# Designing a minibinder for an Actinomycetes metal-sensitive transcriptional regulator

Target sequence: MTAPSVAGPAPGQRHEIVTRLHRAEGQVRGIAAMVEQDRSCIDVLTQLSAASSALRSVAVLLLEEHLRACVTDSPEHVPEATIEAVSEAISRLLHS

Starting binder: MSKFEELLEAVREFRREFREEDDEIEDLADAYPARPDGGGDEDDAEAAFFRQRKLNDEQDAAYKELLRRLKAILRS

This is the structural model for those sequences.
Amino acid sequence: MTAPSVAGPAPGQRHEIVTRLHRAEGQVRGIAAMVEQDRSCIDVLTQLSAASSALRSVAVLLLEEHLRACVTDSPEHVPEATIEAVSEAISRLLHS
Amino acid sequence: MSKFEELLEAVREFRREFREEDDEIEDLADAYPARPDGGGDEDDAEAAFFRQRKLNDEQDAAYKELLRRLKAILRS
């Protein structure tokens, strides 16, 4: 294991993010099947709302993990490129 | 406390507040995935839909506010 210089998410945190994404993937597959079966609009929208909430939760978890890595790996100062990347990610989430 | 520690704490606070709402939204979707034509369950499914929409709207507003807070911290 060669992790001393890597500023990525912890292995367990990455697993949780991927697991949640797979759950959201399953939800989207189920929604597609509901539409193919001509399920009611309200039922489909209910599932879309749940899938959207699941993806939002993943976005927050990704942001938390990125910030945790920033705090852990560079507690004394943070590179300007890192600050710009975080600010841009936040701005994109706001406009979505 | 550093700027990134402030950011991290704000995100963690948000996650703690809305973890149960995320679970409730998913639970409502699983419990009321479809309504057959007719039957007494139709009123329950409509109530669940509006409950879920209200939760999602509240969470969306809190999410947008969290993001605005994070940008303000970054700019300070």
């Amino acid at each position: 294991m060669t992790a001393p210089s890597v500023a990525g998410p912890a292995p367990g945190q990455r697993h949780e993010i991927v697991t949640r994404l797979h759950r959201a993937e399953g939800q989207v597959r189920g929604i597609a099947a509901m539409v193919e079966q001509d399920r009611s609009c309200i039922d489909v929208l209910t599932q879309l709302s749940a899938a959207s909430s699941a993806l939002r939760s993943v976005a927050v978890l990704l942001l938390e993990e990125h910030l945790r890595a920033c705090v852990t790996d560079s507690p004394e100062h943070v590179p300007e490129a890192t600050i710009e990347a975080v600010s841009e990610a936040i701005s994109r989430l706001l406009h979505s | 406390m550093s700027k990134f520690e402030e950011l991290l704490e704000a995100v963690r606070e948000f996650r703690r507040e809305f973890r149960e709402e995320d679970d409730e939204i998913e639970d409502l979707a699983d419990a009321y995935p479809a309504r057959p034509d007719g039957g007494g369950d139709e009123d329950d499914a409509e109530a669940a839909f509006f409950r879920q929409r209200k939760l999602n709207d509240e969470q969306d507003a809190a999410y947008k506010e969290l993001l605005r807070r994070l940008k303000a911290i970054l700019r300070s």

All structures and effects of sequence changes described here are computed predictions, not measurements.

## Tyr63Phe

What happens when binder Tyr63, which lies against target Arg56 and Val60 from the second helix, becomes phenylalanine?

The change is predicted to strengthen binding, and this design becomes the reference, the best so far. Phe63 keeps the same neighbors, and binder Lys64 now reaches target Leu94. Removing the hydroxyl probably suits the nonpolar surface around Val60.

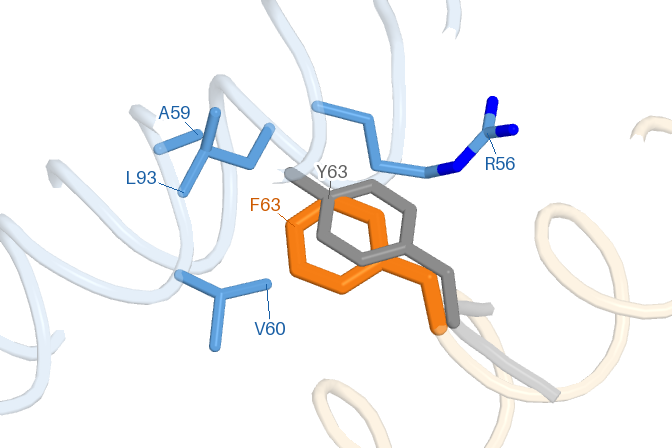
Tyr63Phe beside target Arg56, Ala59, Val60 and Leu93, with the old side chain gray, the new one orange and target residues blue. Throughout, dashed lines are the polar contacts of just the one model drawn; the text goes by what most predictions agree on, which may be fewer bonds.

## Asp60Glu and Leu67Val

Binder Asp60 forms a salt bridge with target Arg56, and binder Leu67 nestles against target Ile90, Leu93 and Leu94. What if the acid grows and the leucine shrinks?

The variant is predicted to bind more weakly. Glu60 trades the salt bridge for a hydrogen bond to target His95, while Val67 only grazes target Ser87 and Ile90. Either the lost charge pair or the looser packing could be responsible.

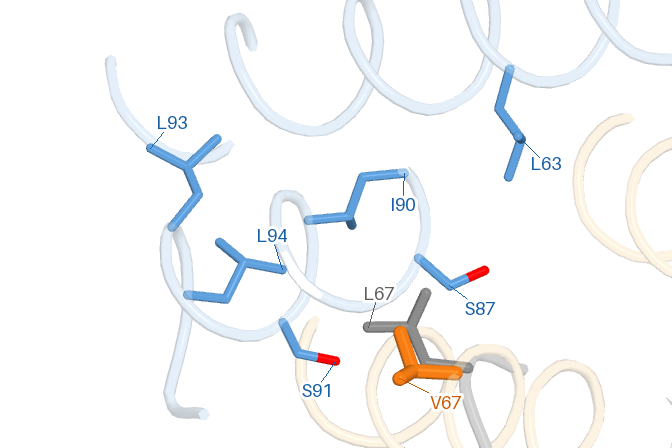
Leu67Val with target Ile90, Leu93 and Leu94.

## Asp60Trp

How does tryptophan fare in place of binder Asp60, the salt-bridge partner of target Arg56?

The modelled interaction gets weaker. Trp60 leans on Arg56 and hydrogen-bonds to target Ser52, but has no charge to offer. Since this change comes alone, it suggests that the acid is worth more here than extra bulk.

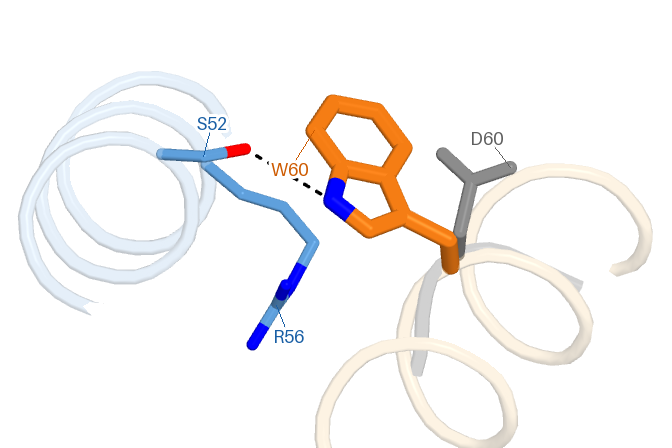
Asp60Trp with target Ser52 and Arg56.

## Val11Ala and Phe63Tyr

In the binder's first helix, Val11 touches target Leu63 and Glu64; in the second, Phe63 meets target Arg56 and Val60. What follows from trimming the valine and restoring the tyrosine?

Together they are predicted to destabilize the complex. Ala11 no longer reaches Leu63, while Tyr63 adds target Ala59 to its neighbors. Tyrosine was already the less favored ring, so the alanine's share of the loss is uncertain.

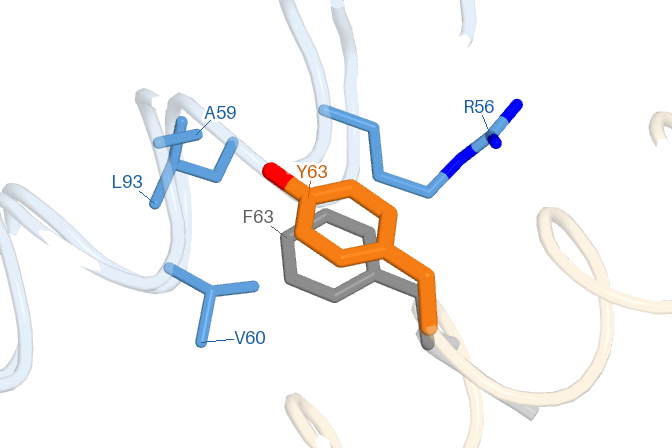
Phe63Tyr with target Arg56, Ala59, Val60 and Leu93.

## Phe63Leu and Lys71Arg

Binder Phe63 rests on target Arg56 and Val60, while binder Lys71 lies along target Ile90 and Leu94 and hydrogen-bonds to Ser91. What do leucine and arginine do in their places?

Predicted binding is about the same, and the reference stays. The binder settles into a shifted position, with Leu63 against target Val60, Ile90 and Leu94, and Arg71 just brushing Ser91. Leucine's new hydrophobic contacts may offset those lost.

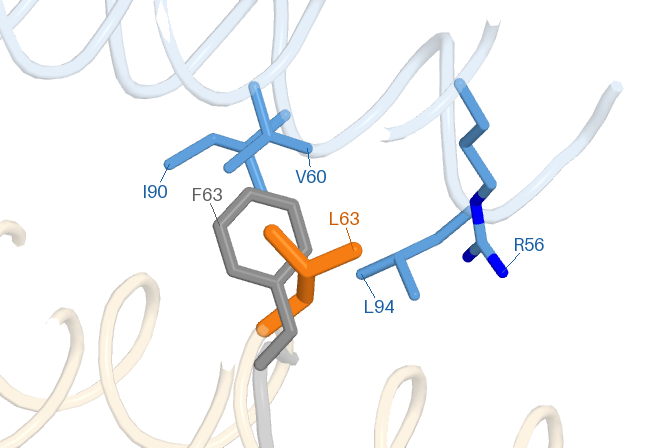
Phe63Leu with target Arg56, Val60, Ile90 and Leu94, the old binder laid onto the new pose.

## Phe14Arg and Asp60Lys

What if positive charges replace binder Phe14, which covers target Val60, and binder Asp60, which pairs with target Arg56?

This step is predicted to weaken binding greatly. The binder can no longer be placed reliably, so its new contacts are unknown. Plausibly, arginine suits the nonpolar Val60 poorly and lysine repels Arg56, but the effects cannot be separated.

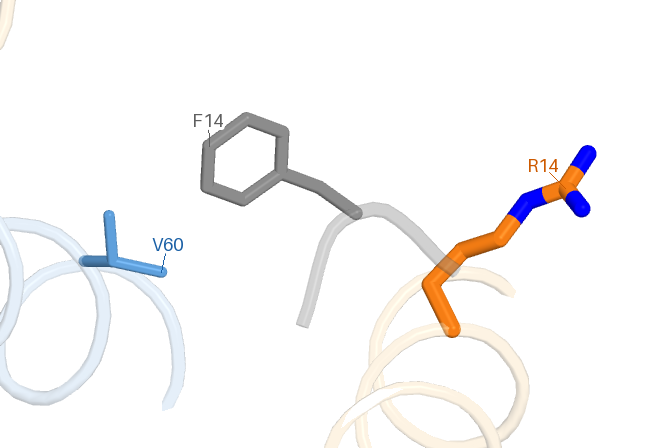
Phe14Arg near target Val60, with the variant laid onto the earlier design's pose.

## Arg75Thr

Binder Arg75, at the end of the second helix, makes no lasting contact with the target. What does threonine do there?

Predicted binding is essentially unchanged, and the change is not kept. Thr75 also stays clear of the target, so this position probably contributes little.

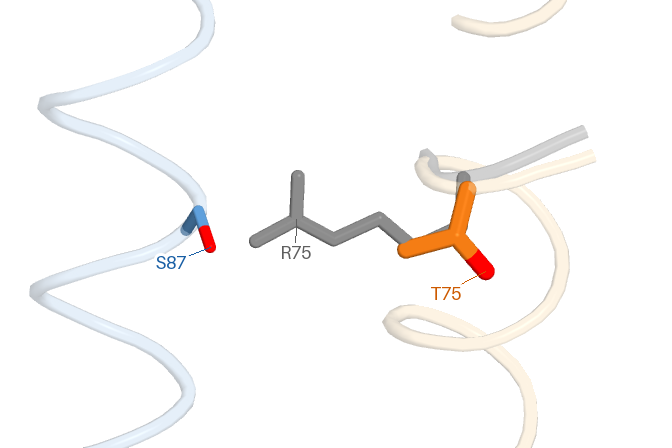
Arg75Thr near target Ser87.

## Phe49Tyr and Leu74Gln

Toward opposite ends of the binder's second helix, Phe49 touches target Ile42 and Leu45, and Leu74 touches target Ser87. How does making both more polar play out?

The design is predicted to bind far worse. Tyr49 keeps its partners, but Gln74 moves to target Ile83, and binder Phe4 loses target Ile83 and Val86. The amide may disturb this hydrophobic cluster, though the tyrosine's hydroxyl could also carry a cost.

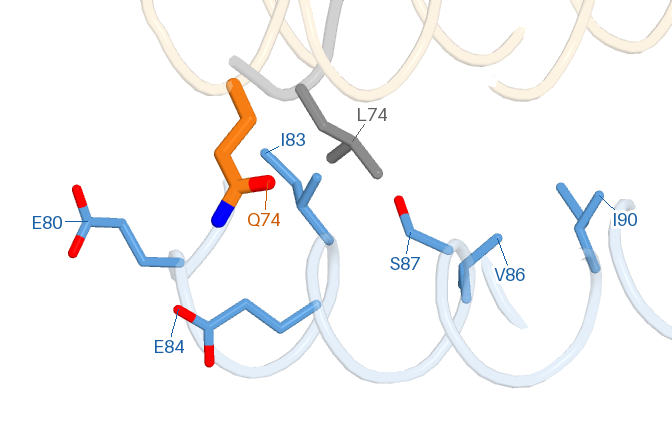
Leu74Gln with target Ile83, Val86, Ser87 and Ile90.

## Arg15Asn and Ala45Leu

Binder Arg15 forms salt bridges with target Glu16 and Glu64 and lies across Val60 and Leu61. Binder Ala45 skims target Ile42, Asp43 and Thr46. What comes of shortening the first and enlarging the second?

The pair is predicted to weaken binding. Asn15 retains only a hydrogen bond to Glu64, and Leu45 finds no stable partner. Losing arginine's charge and reach is the likelier cause.

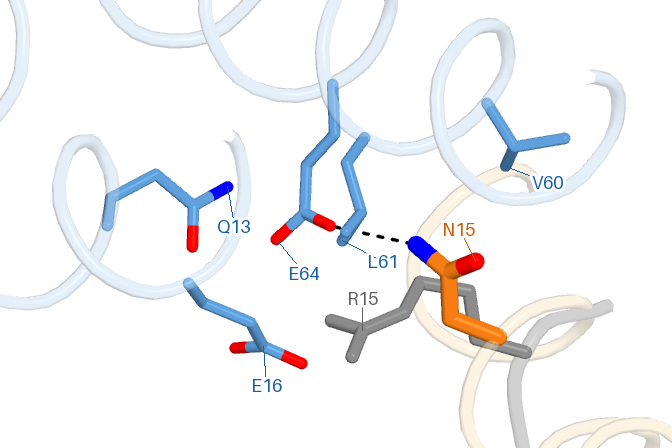
Arg15Asn with target Glu16, Val60, Leu61 and Glu64.

## Asp37Met and Arg68His

Binder Asp37 sits in the connecting loop without a regular target partner, and binder Arg68 lightly touches target Leu94. What difference do methionine and histidine make?

The modelled interaction holds about level, so neither is adopted. Met37 stays unengaged. His68 rests more fully on Leu94, but binder Lys71 loses its hydrogen bond to target Ser91, and such small shifts may cancel.

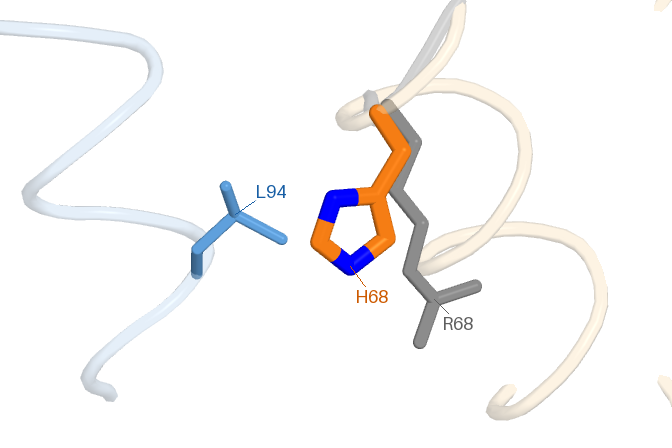
Arg68His beside target Leu94.

## Pro33Ala and Gln59Glu

Binder Pro33, late in the first helix, grazes target Gln47, and binder Gln59 has only marginal contact with target Ser53 and Arg56. What happens with alanine and glutamate?

This variant is predicted to bind more tightly and becomes the reference. Ala33 remains peripheral, whereas Glu59 lies against Arg56 and forms a salt bridge with it. That added charge pair is the apparent explanation, although replacing proline might also help the helix.

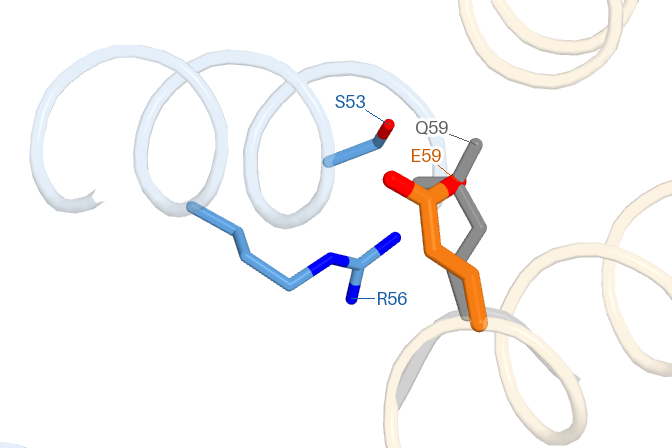
Gln59Glu with target Ser53 and Arg56.

## Glu5Asp and Leu74Ala

Binder Glu5 leans on target Val71, and binder Leu74 on target Ser87. What is the effect of shortening both?

The modelled interaction gets much weaker. Asp5 scarcely reaches Val71, Ala74 loses hold of the target, and binder Lys64 leaves target Leu94. Both steps that replace Leu74 fare badly, hinting that its nonpolar bulk matters, though neither tests it alone.

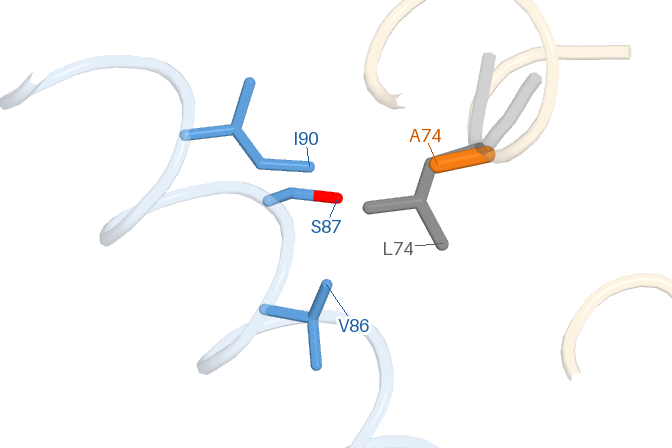
Leu74Ala with target Val86, Ser87 and Ile90.

## Leu8His and Leu67Glu

Binder Leu8 contacts target Glu64, Leu67 and Arg68, while the binder's own Leu67 contacts target Ile90, Leu93 and Leu94. How do polar replacements fare?

They are predicted to destabilize the complex severely. His8 loses the target's Leu67, and Glu67 loses Leu93 while remaining against Ile90 and Leu94. Pressing a charge onto that greasy patch is probably costly, and the histidine may add to the penalty.

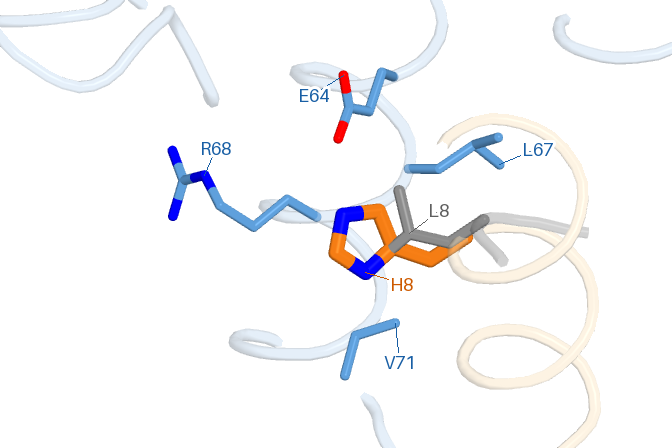
Leu8His with target Glu64, Leu67, Arg68 and Val71.

## Phe4Leu and Arg15Val

Binder Phe4 sits among target Leu67, Cys70, Val78, Ile83 and Val86. Binder Arg15 pairs with target Glu16 and Glu64 and touches Val60 and Leu61. What if both become smaller aliphatic residues?

The result is predicted to bind much more weakly. Leu4 touches only target Cys70, Val71 and Val78, and Val15 keeps just Leu61. The lost salt bridges echo Arg15Asn, but this step cannot distinguish their cost from that of the lost ring.

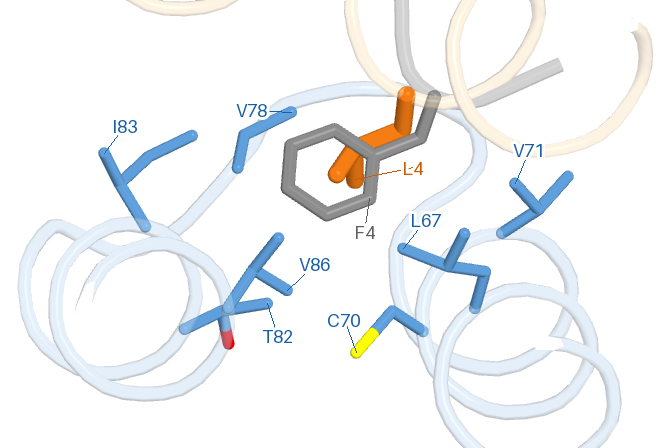
Phe4Leu with target Leu67, Cys70, Val71, Val78, Ile83 and Val86.

## Ile25Trp and Glu59Arg

Binder Ile25 lies on target Ala50 and Ser53, and binder Glu59 pairs with target Arg56. What do a large ring and a reversed charge bring?

They are predicted to weaken binding sharply. Trp25 extends to target Ser49, and Arg59 hydrogen-bonds to target Ser53 and Ser57 but puts its positive charge beside Arg56. Repulsion likely outweighs the new bonds, and the tryptophan may also crowd its site.

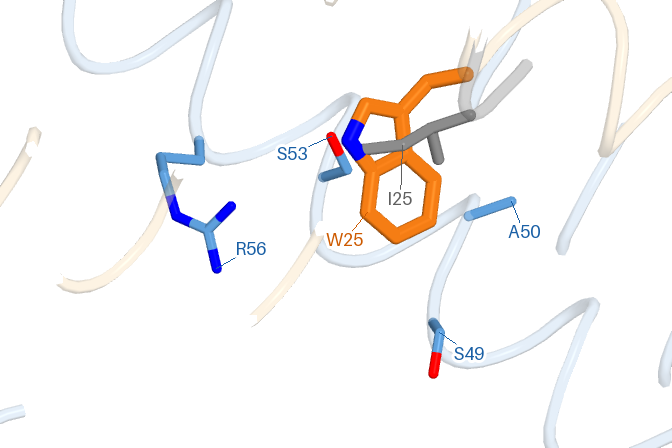
Ile25Trp with target Ser49, Ala50, Ser53 and Arg56.

## Ser2Thr and Glu26Gln

Binder Ser2 has no consistent target contact, while Glu26, in the binder's first helix, forms a salt bridge with target Arg23. What happens when they become threonine and glutamine?

The step is predicted to stabilize the complex and gives a new reference. Thr2 just brushes target Pro75. Gln26 exchanges the salt bridge for hydrogen bonds to target Gln27 and the Ala50 backbone, and binder Gln52 gains one to target Ser49. This polar network probably accounts for the gain, though threonine may contribute.

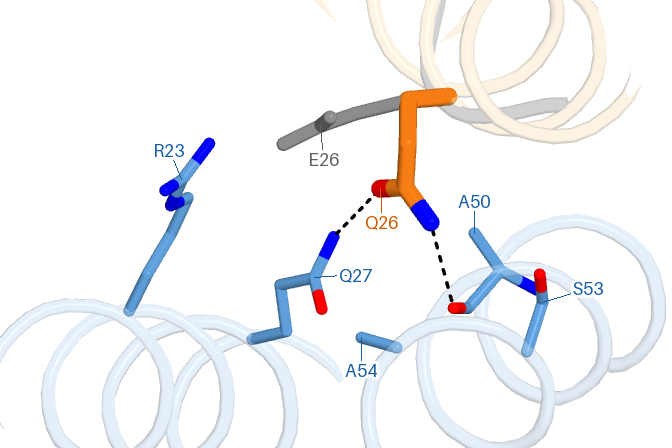
Glu26Gln with target Arg23, Gln27 and Ala50.

## Phe4Leu

What does leucine do on its own in place of binder Phe4, amid target Leu67, Cys70, Val78, Ile83 and Val86?

Predicted binding hardly moves, and the reference keeps phenylalanine. Leu4 touches only Cys70 and Val78, so the contacts do not explain this tolerance. The result points to Arg15Val as the main cost in the earlier pairing, although the reference has since changed.

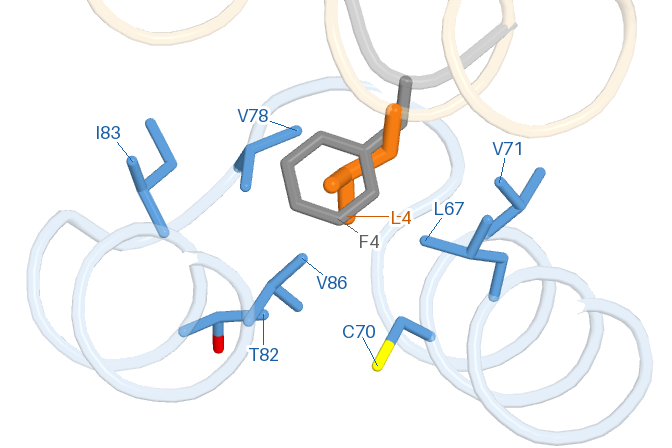
Phe4Leu with target Leu67, Cys70, Val78, Ile83 and Val86.

## Gln52Phe

Binder Gln52 lies against target Thr46 and Ser49, hydrogen-bonding to the backbone of the former and to the latter. How does phenylalanine compare?

It is predicted to bind worse. Phe52 covers Thr46, Ser49 and Ala50 but cannot make those bonds, and binder Asn56 loses its own to Ser49. This patch appears to favor polar partners over added hydrophobic surface.

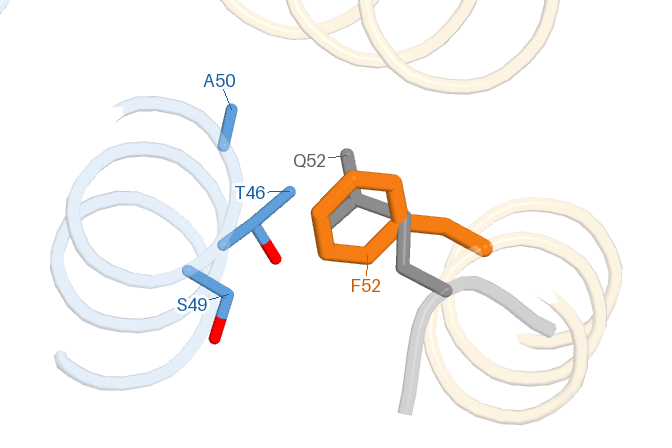
Gln52Phe with target Thr46, Ser49 and Ala50.

## What the predictions favor

The best design carries Ser2Thr, Glu26Gln, Pro33Ala, Gln59Glu and Tyr63Phe. It is predicted to bind far better than the starting binder, with a confidently modelled interface.

Final binder: MTKFEELLEAVREFRREFREEDDEIQDLADAYAARPDGGGDEDDAEAAFFRQRKLNDEEDAAFKELLRRLKAILRS

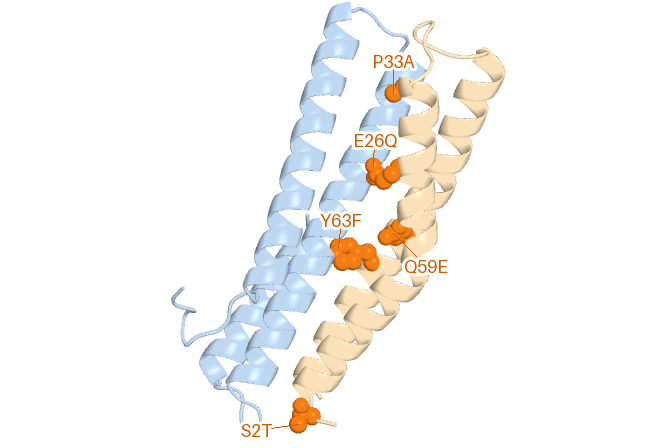
The final complex, with the target pale blue, the binder pale orange and side chains that differ from the start as orange spheres.

The predictions favor nonpolar side chains along the target's hydrophobic stretch: binder Leu8 against target Leu67, binder Phe14 and Phe63 over target Val60, binder Leu67 against target Ile90, Leu93 and Leu94, and binder Leu74 by target Ser87. Position 4 accepts phenylalanine or leucine, and position 63 does better without a hydroxyl.

They also favor matched charges, with binder Glu59 and Asp60 facing target Arg56 and the long, positive binder Arg15 reaching target Glu64. Around target Gln27, Thr46, Ser49 and Ala50, the preferred partners are neutral amides, supplied by binder Gln26, Gln52 and Asn56.

The changes to avoid are positive charges near target Arg56, large rings in place of binder Gln52 or Asp60, a short residue at binder position 15, and smaller or polar replacements for binder leucines 67 and 74. Only the ring substitutions among these were tested alone, so the other warnings are less certain.